# Fitting a Minibinder to Ferrous Iron Transport Protein A

The surface covered on ferrous iron transport protein A, from Actinomycetes, comprises a helix near the amino terminus, a patch of β-strands and the neighboring loops. A 73-residue minibinder meets it with two strands, a loop and a helix. All structures and outcomes here are computed, and none has been confirmed by experiment.

Target sequence: MAAMTDTSHSDPAAPADRQATEHILGRSLNQTWPAGALPPGTRVTVVPDMNGNGGWQVEFPGTIDAMGAPEPNEHAQALTDELKYWVAFDEPQYDTAGEGPYRKAQIWGRYLKPAGES

Starting binder sequence: MELDLIIPAKNENGEAVQLKVRIYIDEDGYPHPEVSPFGIDDDPEKYSKAIEEKYERIIKNMPKIIEFLLDLL

In silico complex, binder last:
Amino acid sequence: MAAMTDTSHSDPAAPADRQATEHILGRSLNQTWPAGALPPGTRVTVVPDMNGNGGWQVEFPGTIDAMGAPEPNEHAQALTDELKYWVAFDEPQYDTAGEGPYRKAQIWGRYLKPAGES
Amino acid sequence: MELDLIIPAKNENGEAVQLKVRIYIDEDGYPHPEVSPFGIDDDPEKYSKAIEEKYERIIKNMPKIIEFLLDLL
């Protein structure tokens, strides 16, 4: 068994972001990681929606963030068993309306490509 | 000192939406919260209850939120 790739590249802001977000949401963020989900610290590329319906203009790199475990995507157009992941962006990003910048978001699993051989 | 995240929410009908949240604390110490829809469909009337709820929660919890943000320093 190889030692776990402990890539604690978690954003140091994650605890504060979690606490603030929980107060805004009025609920706790789940900290129990689903089996088979991308673990915190996983490098990903956030990709824009092919039809332009998403909120991002370009691809950009980020990291699965530890502020909360991924949650089921309950949107009507969600893929079967799709998760939403908290992603900390390498650089703050502007949305398609030019607003921002933003540095974290829940990103639908279909828009995440794990960093790897391509 | 800022909070600048995209967070989940649900509208009055229970439909999943996402909201843009920014909280900027100016040099005089006054907070400037903003809540608006995220995504291509940003008709505010479709999100009005979710926006109002999150905005009210931000105002109610502002001292705590500021405290959390200061812990980053």
């Amino acid at each position: 068994m190889a030692a776990m790739t402990d890539t604690s590249h978690s954003d140091p802001a994650a605890p504060a972001d979690r606490q603030a977000t929980e107060h805004i949401l009025g609920r706790s963020l789940n900290q129990t990681w689903p089996a088979g989900a991308l673990p915190p610290g996983t490098r990903v590329t956030v990709v824009p929606d092919m039809n332009g319906n998403g909120g991002w203009q370009v691809e950009f790199p980020g990291t699965i963030d530890a502020m909360g475990a991924p949650e089921p995507n309950e949107h009507a157009q969600a893929l079967t068993d799709e998760l939403k992941y908290w992603v900390a962006f390498d650089e703050p990003q502007y949305d398609t309306a030019g607003e921002g910048p933003y540095r974290k978001a829940q990103i639908w699993g279909r828009y995440l490509k794990p960093a790897g051989e391509s | 000192m800022e909070l600048d995240l995209i967070i989940p929410a649900k509208n009055e009908n229970g439909e999943a939406v996402q909201l843009k949240v920014r909280i900027y604390i100016d040099e005089d110490g006054y907070p400037h919260p903003e809540v608006s829809p995220f995504g291509i469909d940003d008709d505010p009337e479709k999100y009005s209850k979710a926006i109002e709820e999150k905005y009210e929660r931000i105002i109610k919890n502002m001292p705590k939120i500021i405290e959390f943000l200061l812990d980053l320093l």

Each trial mutates the current lead, initially the starting binder, and is compared with it. Target residues are always identified as such; all others belong to the binder.

## Trial 1

Introduced into this binder, Glu2 to Phe and Asn61 to His are together a neutral change for predicted binding. Position 2, on the first strand, only grazes target Arg103 with either side chain. On the helix, histidine rests against target His23 just as asparagine does. Neither mutation adds a contact, and the starting binder remains the current lead.

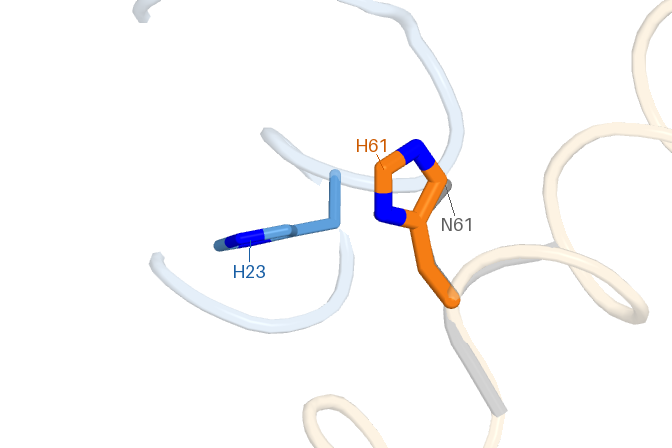
Asn61 to His beside target His23, with the old side chain in gray, the new one in orange and target residues in blue. Here and below, any dashes link polar atoms that lie close in one sampled model; the text counts only contacts that most of the models share.

## Trial 2

Asp4 to Gly with Leu72 to Ile appears to have no effect on predicted binding. Glycine gives up the first strand's packing against target Tyr102 and Arg103 and the salt bridge to that arginine, but retains the backbone hydrogen bond. At the helix end, isoleucine keeps target Ala13 and loses target Ala16. The Asp4 salt bridge thus seems dispensable. Neither mutation is kept.

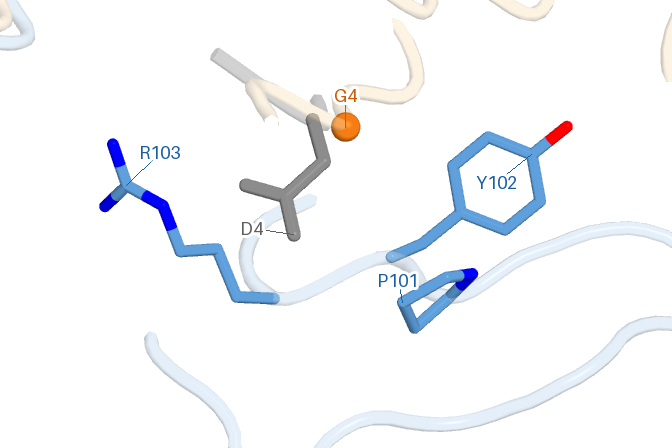
Asp4 to Gly, with target Pro101, Tyr102 and Arg103.

## Trial 3

The variant with Asp4 to Ser and Phe68 to Leu behaves as an improved binder in the prediction. Serine forgoes the salt bridge but preserves packing on target Tyr102 and the backbone bond to target Arg103. Where phenylalanine spans Ala16, Gln19, Ala20 and His23 of the target helix, leucine touches only the middle pair, and Asn61 gains a hydrogen bond to target His23. A smaller side chain may let the helices settle together, although the two mutations cannot be credited separately. This variant becomes the current lead.

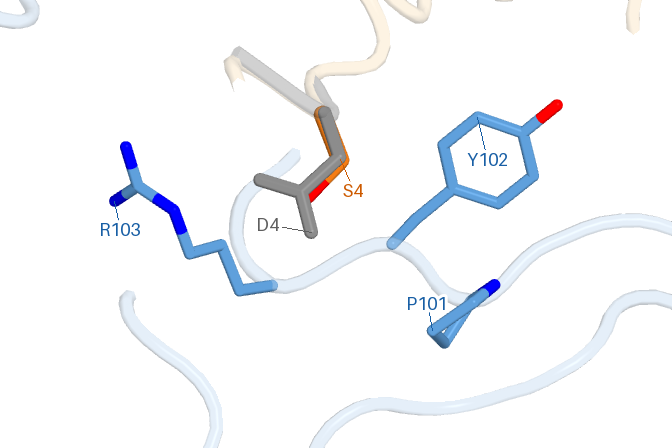
Asp4 to Ser, with target Pro101, Tyr102 and Arg103.

## Trial 4

In the mutant with Pro8 to Ser and Gln18 to Tyr, predicted binding is preserved. On the first strand, proline's packing against target Leu25, Trp86 and Gln106 gives way to a hydrogen bond with target Lys84 and another from the binder backbone to target Gln106. On the second strand, tyrosine exchanges a bond to the target Gln106 backbone for packing and hydrogen bonding with target Trp108. Gains and losses seem to balance, and the current lead stands.

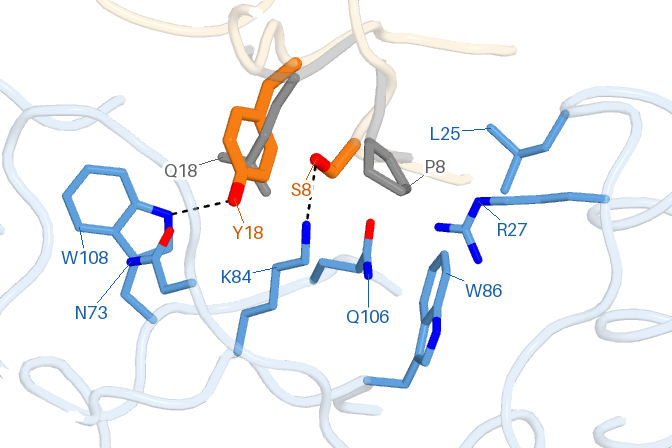
Pro8 to Ser and Gln18 to Tyr, with target residues including Leu25, Lys84, Trp86, Gln106 and Trp108.

## Trial 5

Leu3 to Arg with Asp71 to Ala is expected to weaken the complex. Leu3, on the first strand, packs against target Ala20, whereas arginine brings a positive charge close to target Arg103. The adjacent Ser4 also loses its backbone bond to that residue. Helix position 71 has no lasting target contact in either form, so a disturbed strand is the likelier cause. Both mutations are dropped.

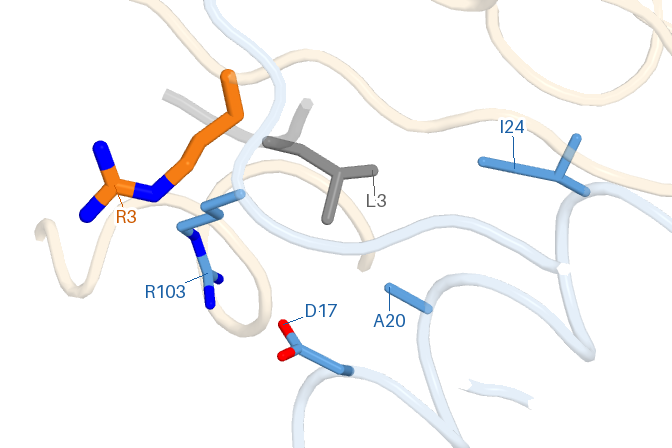
Leu3 to Arg, with target Asp17, Ala20, Ile24 and Arg103.

## Trial 6

For the variant with Pro8 to Glu and Ile40 to Asn, we would expect binding on par with the current lead's. Glutamate replaces proline's packing with a salt bridge to target Lys84 and a backbone bond to target Gln106. In the loop, asparagine loses isoleucine's contact with target Asn53 and merely brushes target Gly52 and Gly54. The new charge pair brings no net gain, and the lead is unchanged.

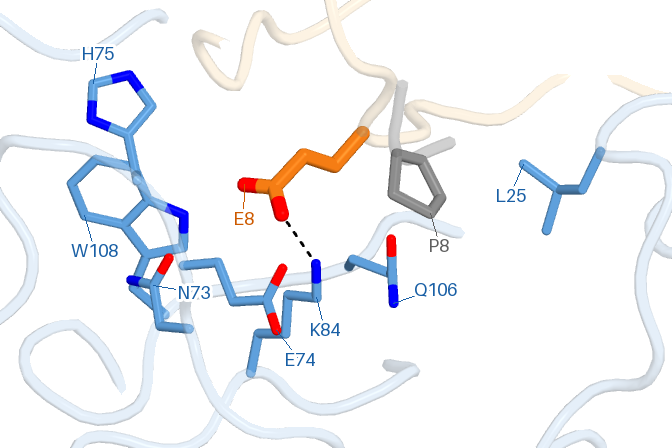
Pro8 to Glu, with target residues including Leu25, Lys84 and Gln106.

## Trial 7

Introduced together, Pro8 to Ala and Lys54 to Thr are predicted to be neutral for binding. Alanine loses proline's packing but makes the same backbone bond to target Gln106 as serine and glutamate, probably because all three have the amide hydrogen that proline lacks. On the helix, the long Lys54 side chain lies against target Ile24 and Leu25, while threonine scarcely reaches the former. Neither mutation is carried forward.

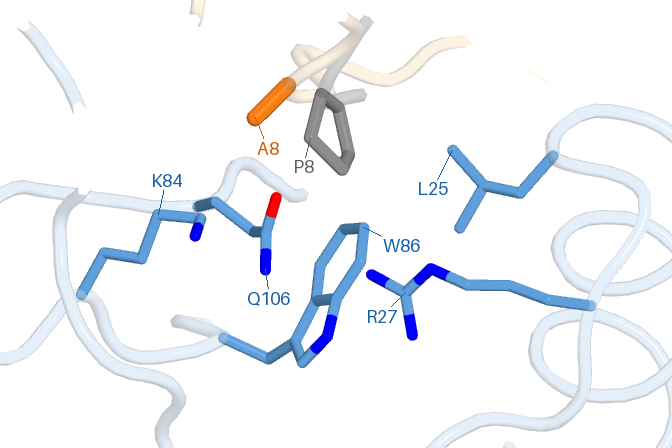
Pro8 to Ala, with target residues including Leu25, Trp86 and Gln106.

## Trial 8

Gln18 to Leu with Phe38 to Leu appears to impair predicted binding. Leu18 packs on target Trp108 but cannot reproduce glutamine's hydrogen bond to the target Gln106 backbone. In the loop, the Phe38 ring covers target Gly55 and Trp56, whereas leucine makes only glancing contact with the glycine. Losing this aromatic packing is a plausible cause, though either mutation could contribute. The current lead stays.

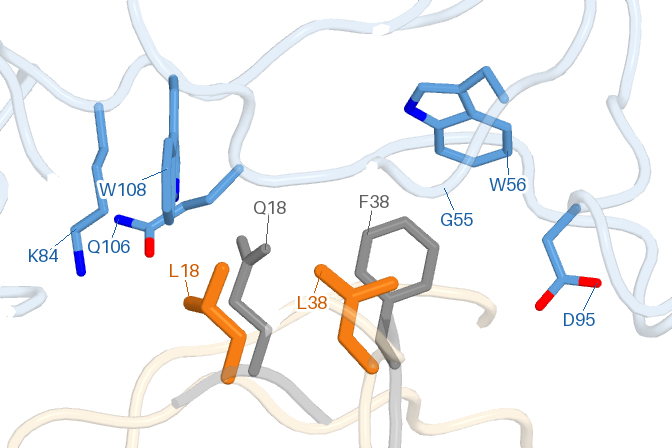
Phe38 to Leu and Gln18 to Leu, with target residues including Gly55, Trp56, Gln106 and Trp108.

## Trial 9

The variant with Val21 to Met and Asp41 to Asn is modelled as a binder equivalent to the current lead. Methionine reaches from the second strand to pack on target Ile24, which valine hardly touches. Loop position 41 swaps a faint contact with target Gln77 for one with target Asn53. The added packing yields no evident benefit, and the pair is set aside.

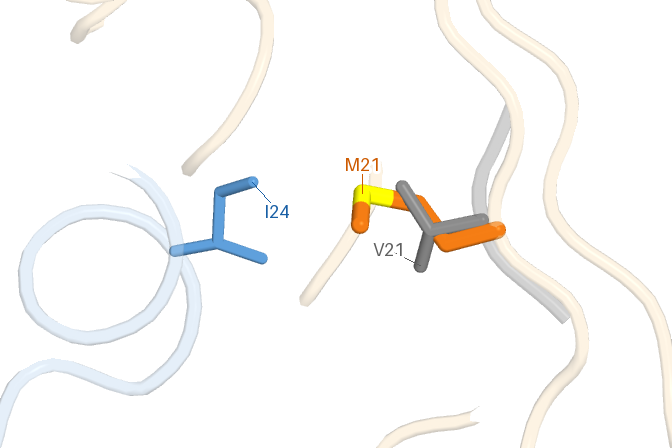
Val21 to Met beside target Ile24.

## Trial 10

In the mutant with Arg57 to Tyr and Lys64 to Arg, predicted binding is greatly diminished. In the current lead, Arg57 hydrogen bonds to the backbone of target His23 and Ile24 and packs on target Ile24 and Gly26, while Lys64, further along the helix, rests on target His23. The mutant cannot be placed reliably on the target, so its contacts are unknown. Arginine suits the exposed carbonyls at a helix end, and its loss may matter more than the conservative change at position 64. Neither mutation is retained.

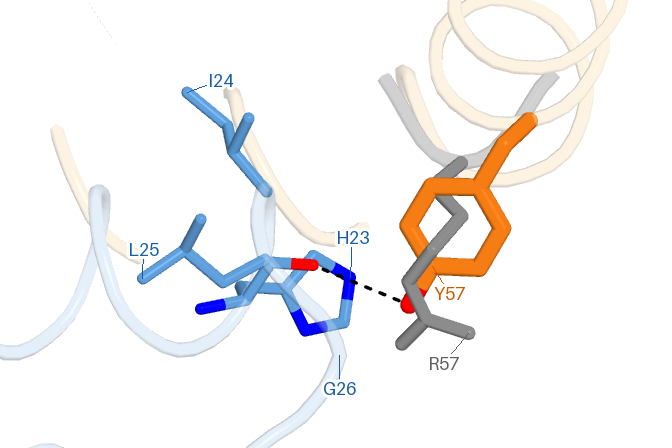
Arg57 to Tyr, with target His23, Ile24, Leu25 and Gly26.

## Trial 11

Leu3 to Lys with Phe38 to Tyr is expected to weaken the complex. Lysine trades packing on target Ala20 for a salt bridge to target Asp17, and Ser4 again loses its backbone bond to target Arg103. Tyrosine stays on target Gly55 but hydrogen bonds to target Trp56 instead of packing against it. Both positive residues tried at position 3 accompany the same lost bond, suggesting that they unsettle the strand. The current lead is kept.

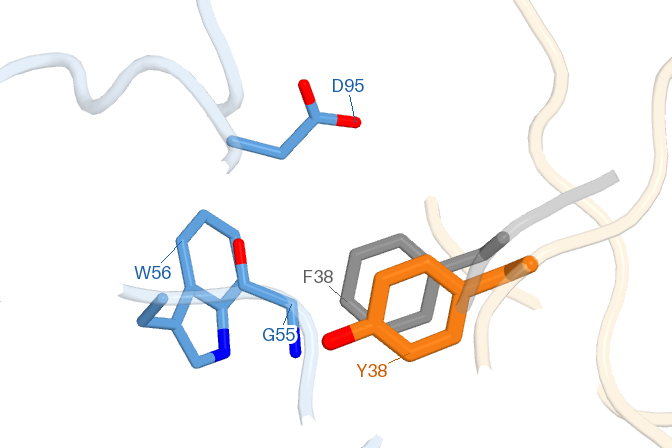
Phe38 to Tyr, with target Gly55, Trp56 and Asp95.

## Trial 12

For the variant with Ile6 to Trp and Ile40 to Lys, we would expect weaker binding than the current lead's. Ile6 packs on target Trp56, Tyr102 and Ala105, and its backbone pairs with target Lys104 and Gln106. Tryptophan adds contact with target Ile107 but loses the bond to target Lys104, and Ile7 leaves target Trp86. Lys40 abandons target Asn53 without finding another steady partner. The bulky ring may distort the strand pairing. Neither mutation is adopted.

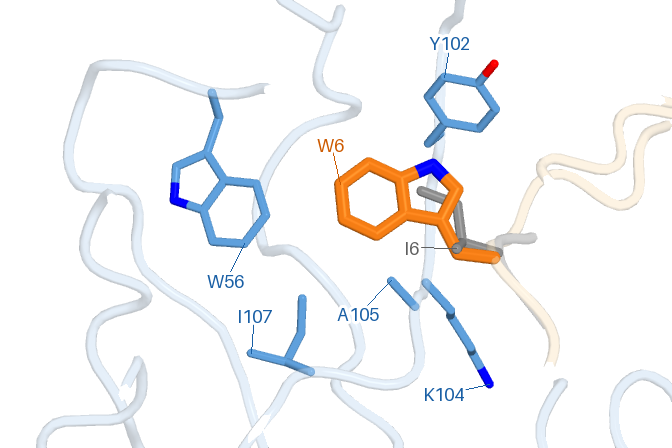
Ile6 to Trp, with target Trp56, Tyr102, Lys104, Ala105 and Ile107.

## Trial 13

Introduced into this binder, Ile6 to Met and Arg22 to Gln are a predicted setback for binding. Methionine keeps isoleucine's packing partners but loses the backbone bond to target Gln106, and Ile7 again leaves target Trp86. On the second strand, Gln22 bonds to the backbone of target Pro101, which arginine only skims. Both replacements of Ile6 cost a backbone bond, so its β-branched shape may help hold the strand in place. The lead does not change.

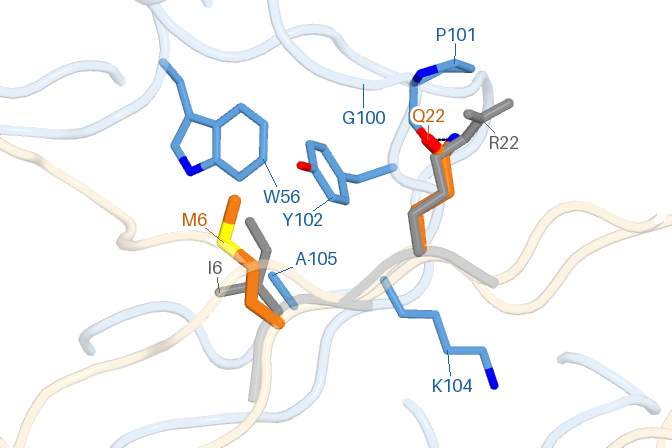
Ile6 to Met and Arg22 to Gln, with target residues including Trp56, Pro101, Tyr102 and Ala105.

## Trial 14

Lys54 to Leu with Ile58 to Ala appears to impair predicted binding. Leucine preserves lysine's contacts with target Ile24 and Leu25, but alanine, one helical turn along, largely loses isoleucine's hold on target Ile24. Arg57 also shifts a backbone contact from target His23 to target Leu25. That shift occurs without penalty in trial 7, so the thinner packing at position 58 is the likelier explanation. Both mutations are discarded.

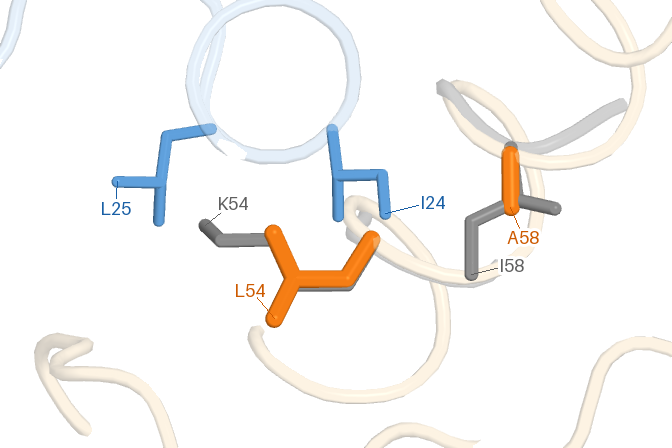
Lys54 to Leu and Ile58 to Ala, with target Ile24 and Leu25.

## Trial 15

The variant with Ile7 to Leu and Pro8 to Ser is predicted to behave as an improved binder. Leucine, like isoleucine, packs on target Leu25 and Trp86. Serine exchanges proline's packing for contact with target Lys84 and a backbone bond to target Gln106. Nearby, Leu5 gains target Trp86 and Gln18 packs on target Trp108. Since Ser8 gives no net gain alongside Tyr18 in trial 4, the benefit may depend on Leu7 or on the combination. This variant becomes the current lead.

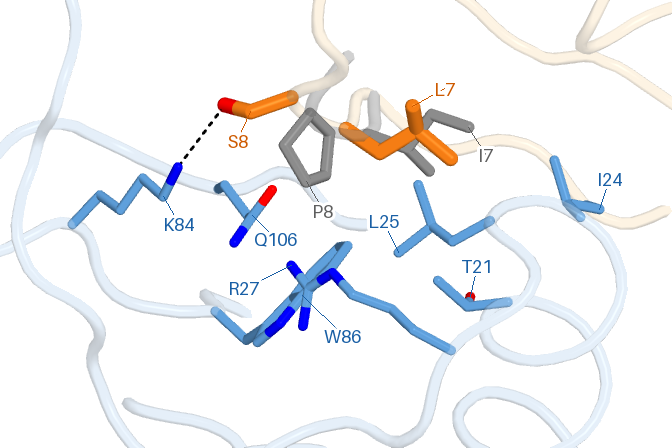
Pro8 to Ser and Ile7 to Leu, with target residues including Leu25, Lys84, Trp86 and Gln106.

## Trial 16

In the mutant with Leu70 to Lys and Leu72 to Lys, predicted binding is enhanced. At the helix end, Lys72 keeps leucine's contact with target Ala13, loses target Ala16 and forms a salt bridge with target Asp17. Glu2 also gains a salt bridge to target Arg103. Position 70 stays clear of the target, although lysine there may suit the solvent better. The new charge pairs plausibly explain the gain, and both mutations pass into the current lead.

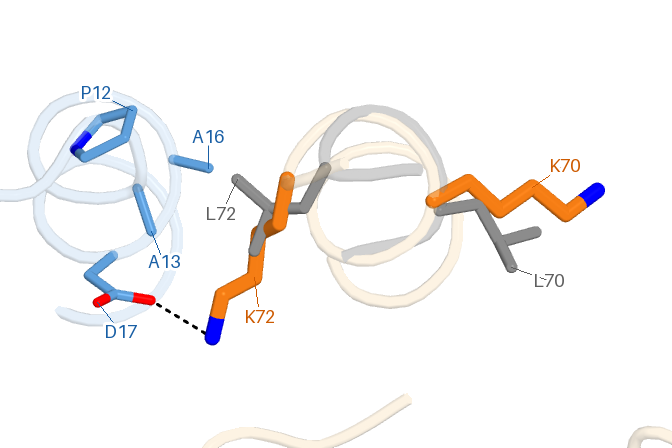
Leu72 to Lys and Leu70 to Lys, with target Pro12, Ala13, Ala16 and Asp17.

## Trial 17

Arg22 to Phe with Lys54 to Met is expected to weaken the complex. Phenylalanine, like arginine, has only marginal contact with target Pro101. Methionine retains target Ile24 but loses target Leu25, and Arg57 rearranges, leaving target His23 and Gly26 for target Leu25. Because threonine at position 54 loses more packing without penalty, these contacts do not clearly explain the result. The current lead stands.

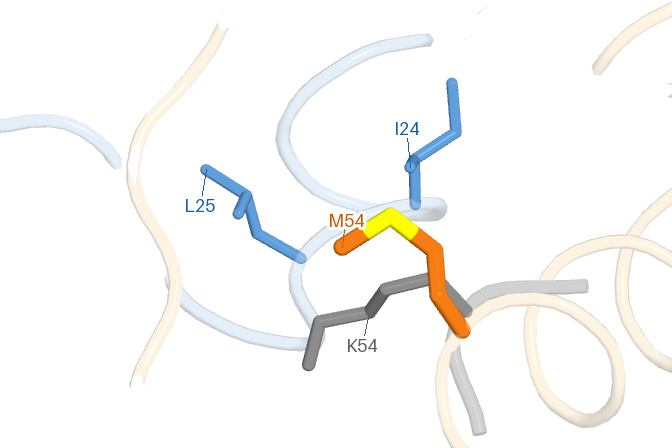
Lys54 to Met, with target Ile24 and Leu25.

## Trial 18

For the variant with Gln18 to Ser and Ile65 to Phe, we would expect binding far weaker than the current lead's. Serine loses glutamine's packing on target Trp108. On the helix, Ile65 only grazes target Ile24, whereas phenylalanine presses on target Ala20, His23 and Ile24. Meanwhile, Asn61 loses its hydrogen bond to target His23, Arg57 its contact with target Gly26, and Glu2 its salt bridge. The ring may wedge the helices apart, though the serine could share responsibility. Neither mutation is kept.

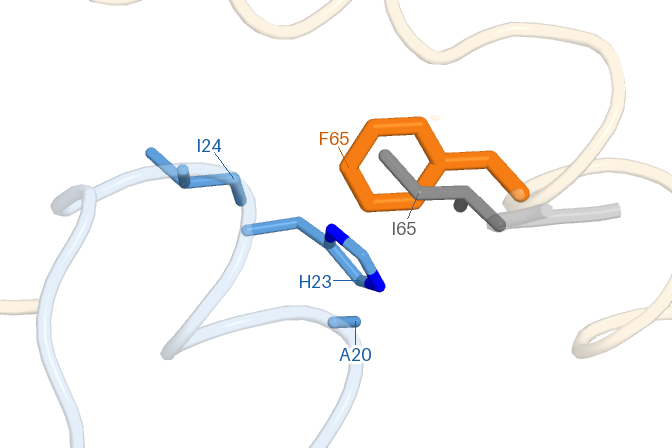
Ile65 to Phe, with target Ala20, His23 and Ile24.

## The final design

The best design overall comes from trial 16. It carries Asp4 to Ser, Ile7 to Leu, Pro8 to Ser, Phe68 to Leu, Leu70 to Lys and Leu72 to Lys. Its interface is modelled with confidence, and its predicted binding is far better than the starting binder's.

Final binder sequence: MELSLILSAKNENGEAVQLKVRIYIDEDGYPHPEVSPFGIDDDPEKYSKAIEEKYERIIKNMPKIIELLKDKL

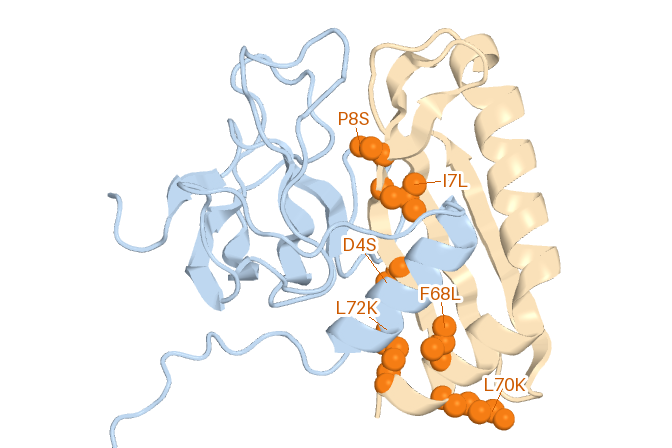
The final complex, with the target in pale blue, the binder in pale orange and side chains that differ from the start as orange spheres.

## What this target wants from a binder

The predictions favor a first strand whose backbone pairs with target Arg103, Lys104 and Gln106. It carries small polar serines at positions 4 and 8, leucines at 3, 5 and 7, and β-branched Ile6 against target Trp56, Tyr102 and Ala105. Around it, Phe38 covers target Gly55 and Trp56, position 18 is long enough to reach target Trp108, and Lys10 and Lys20 meet the target's acidic residues.

Along the target helix, the predictions favor Arg57 at the exposed backbone, Ile58 on target Ile24, Asn61 at target His23, a modest aliphatic residue at 68, and Lys72 opposite target Asp17.

They argue against positive charge at position 3, larger residues at 6 and 65, alanine at 58, and replacing Phe38 or Arg57. Because every mutation is tested in a pair, these assignments remain inferences. The recurring lesson is that a new contact offers little predicted benefit when it comes at the cost of the hydrogen bonds around it.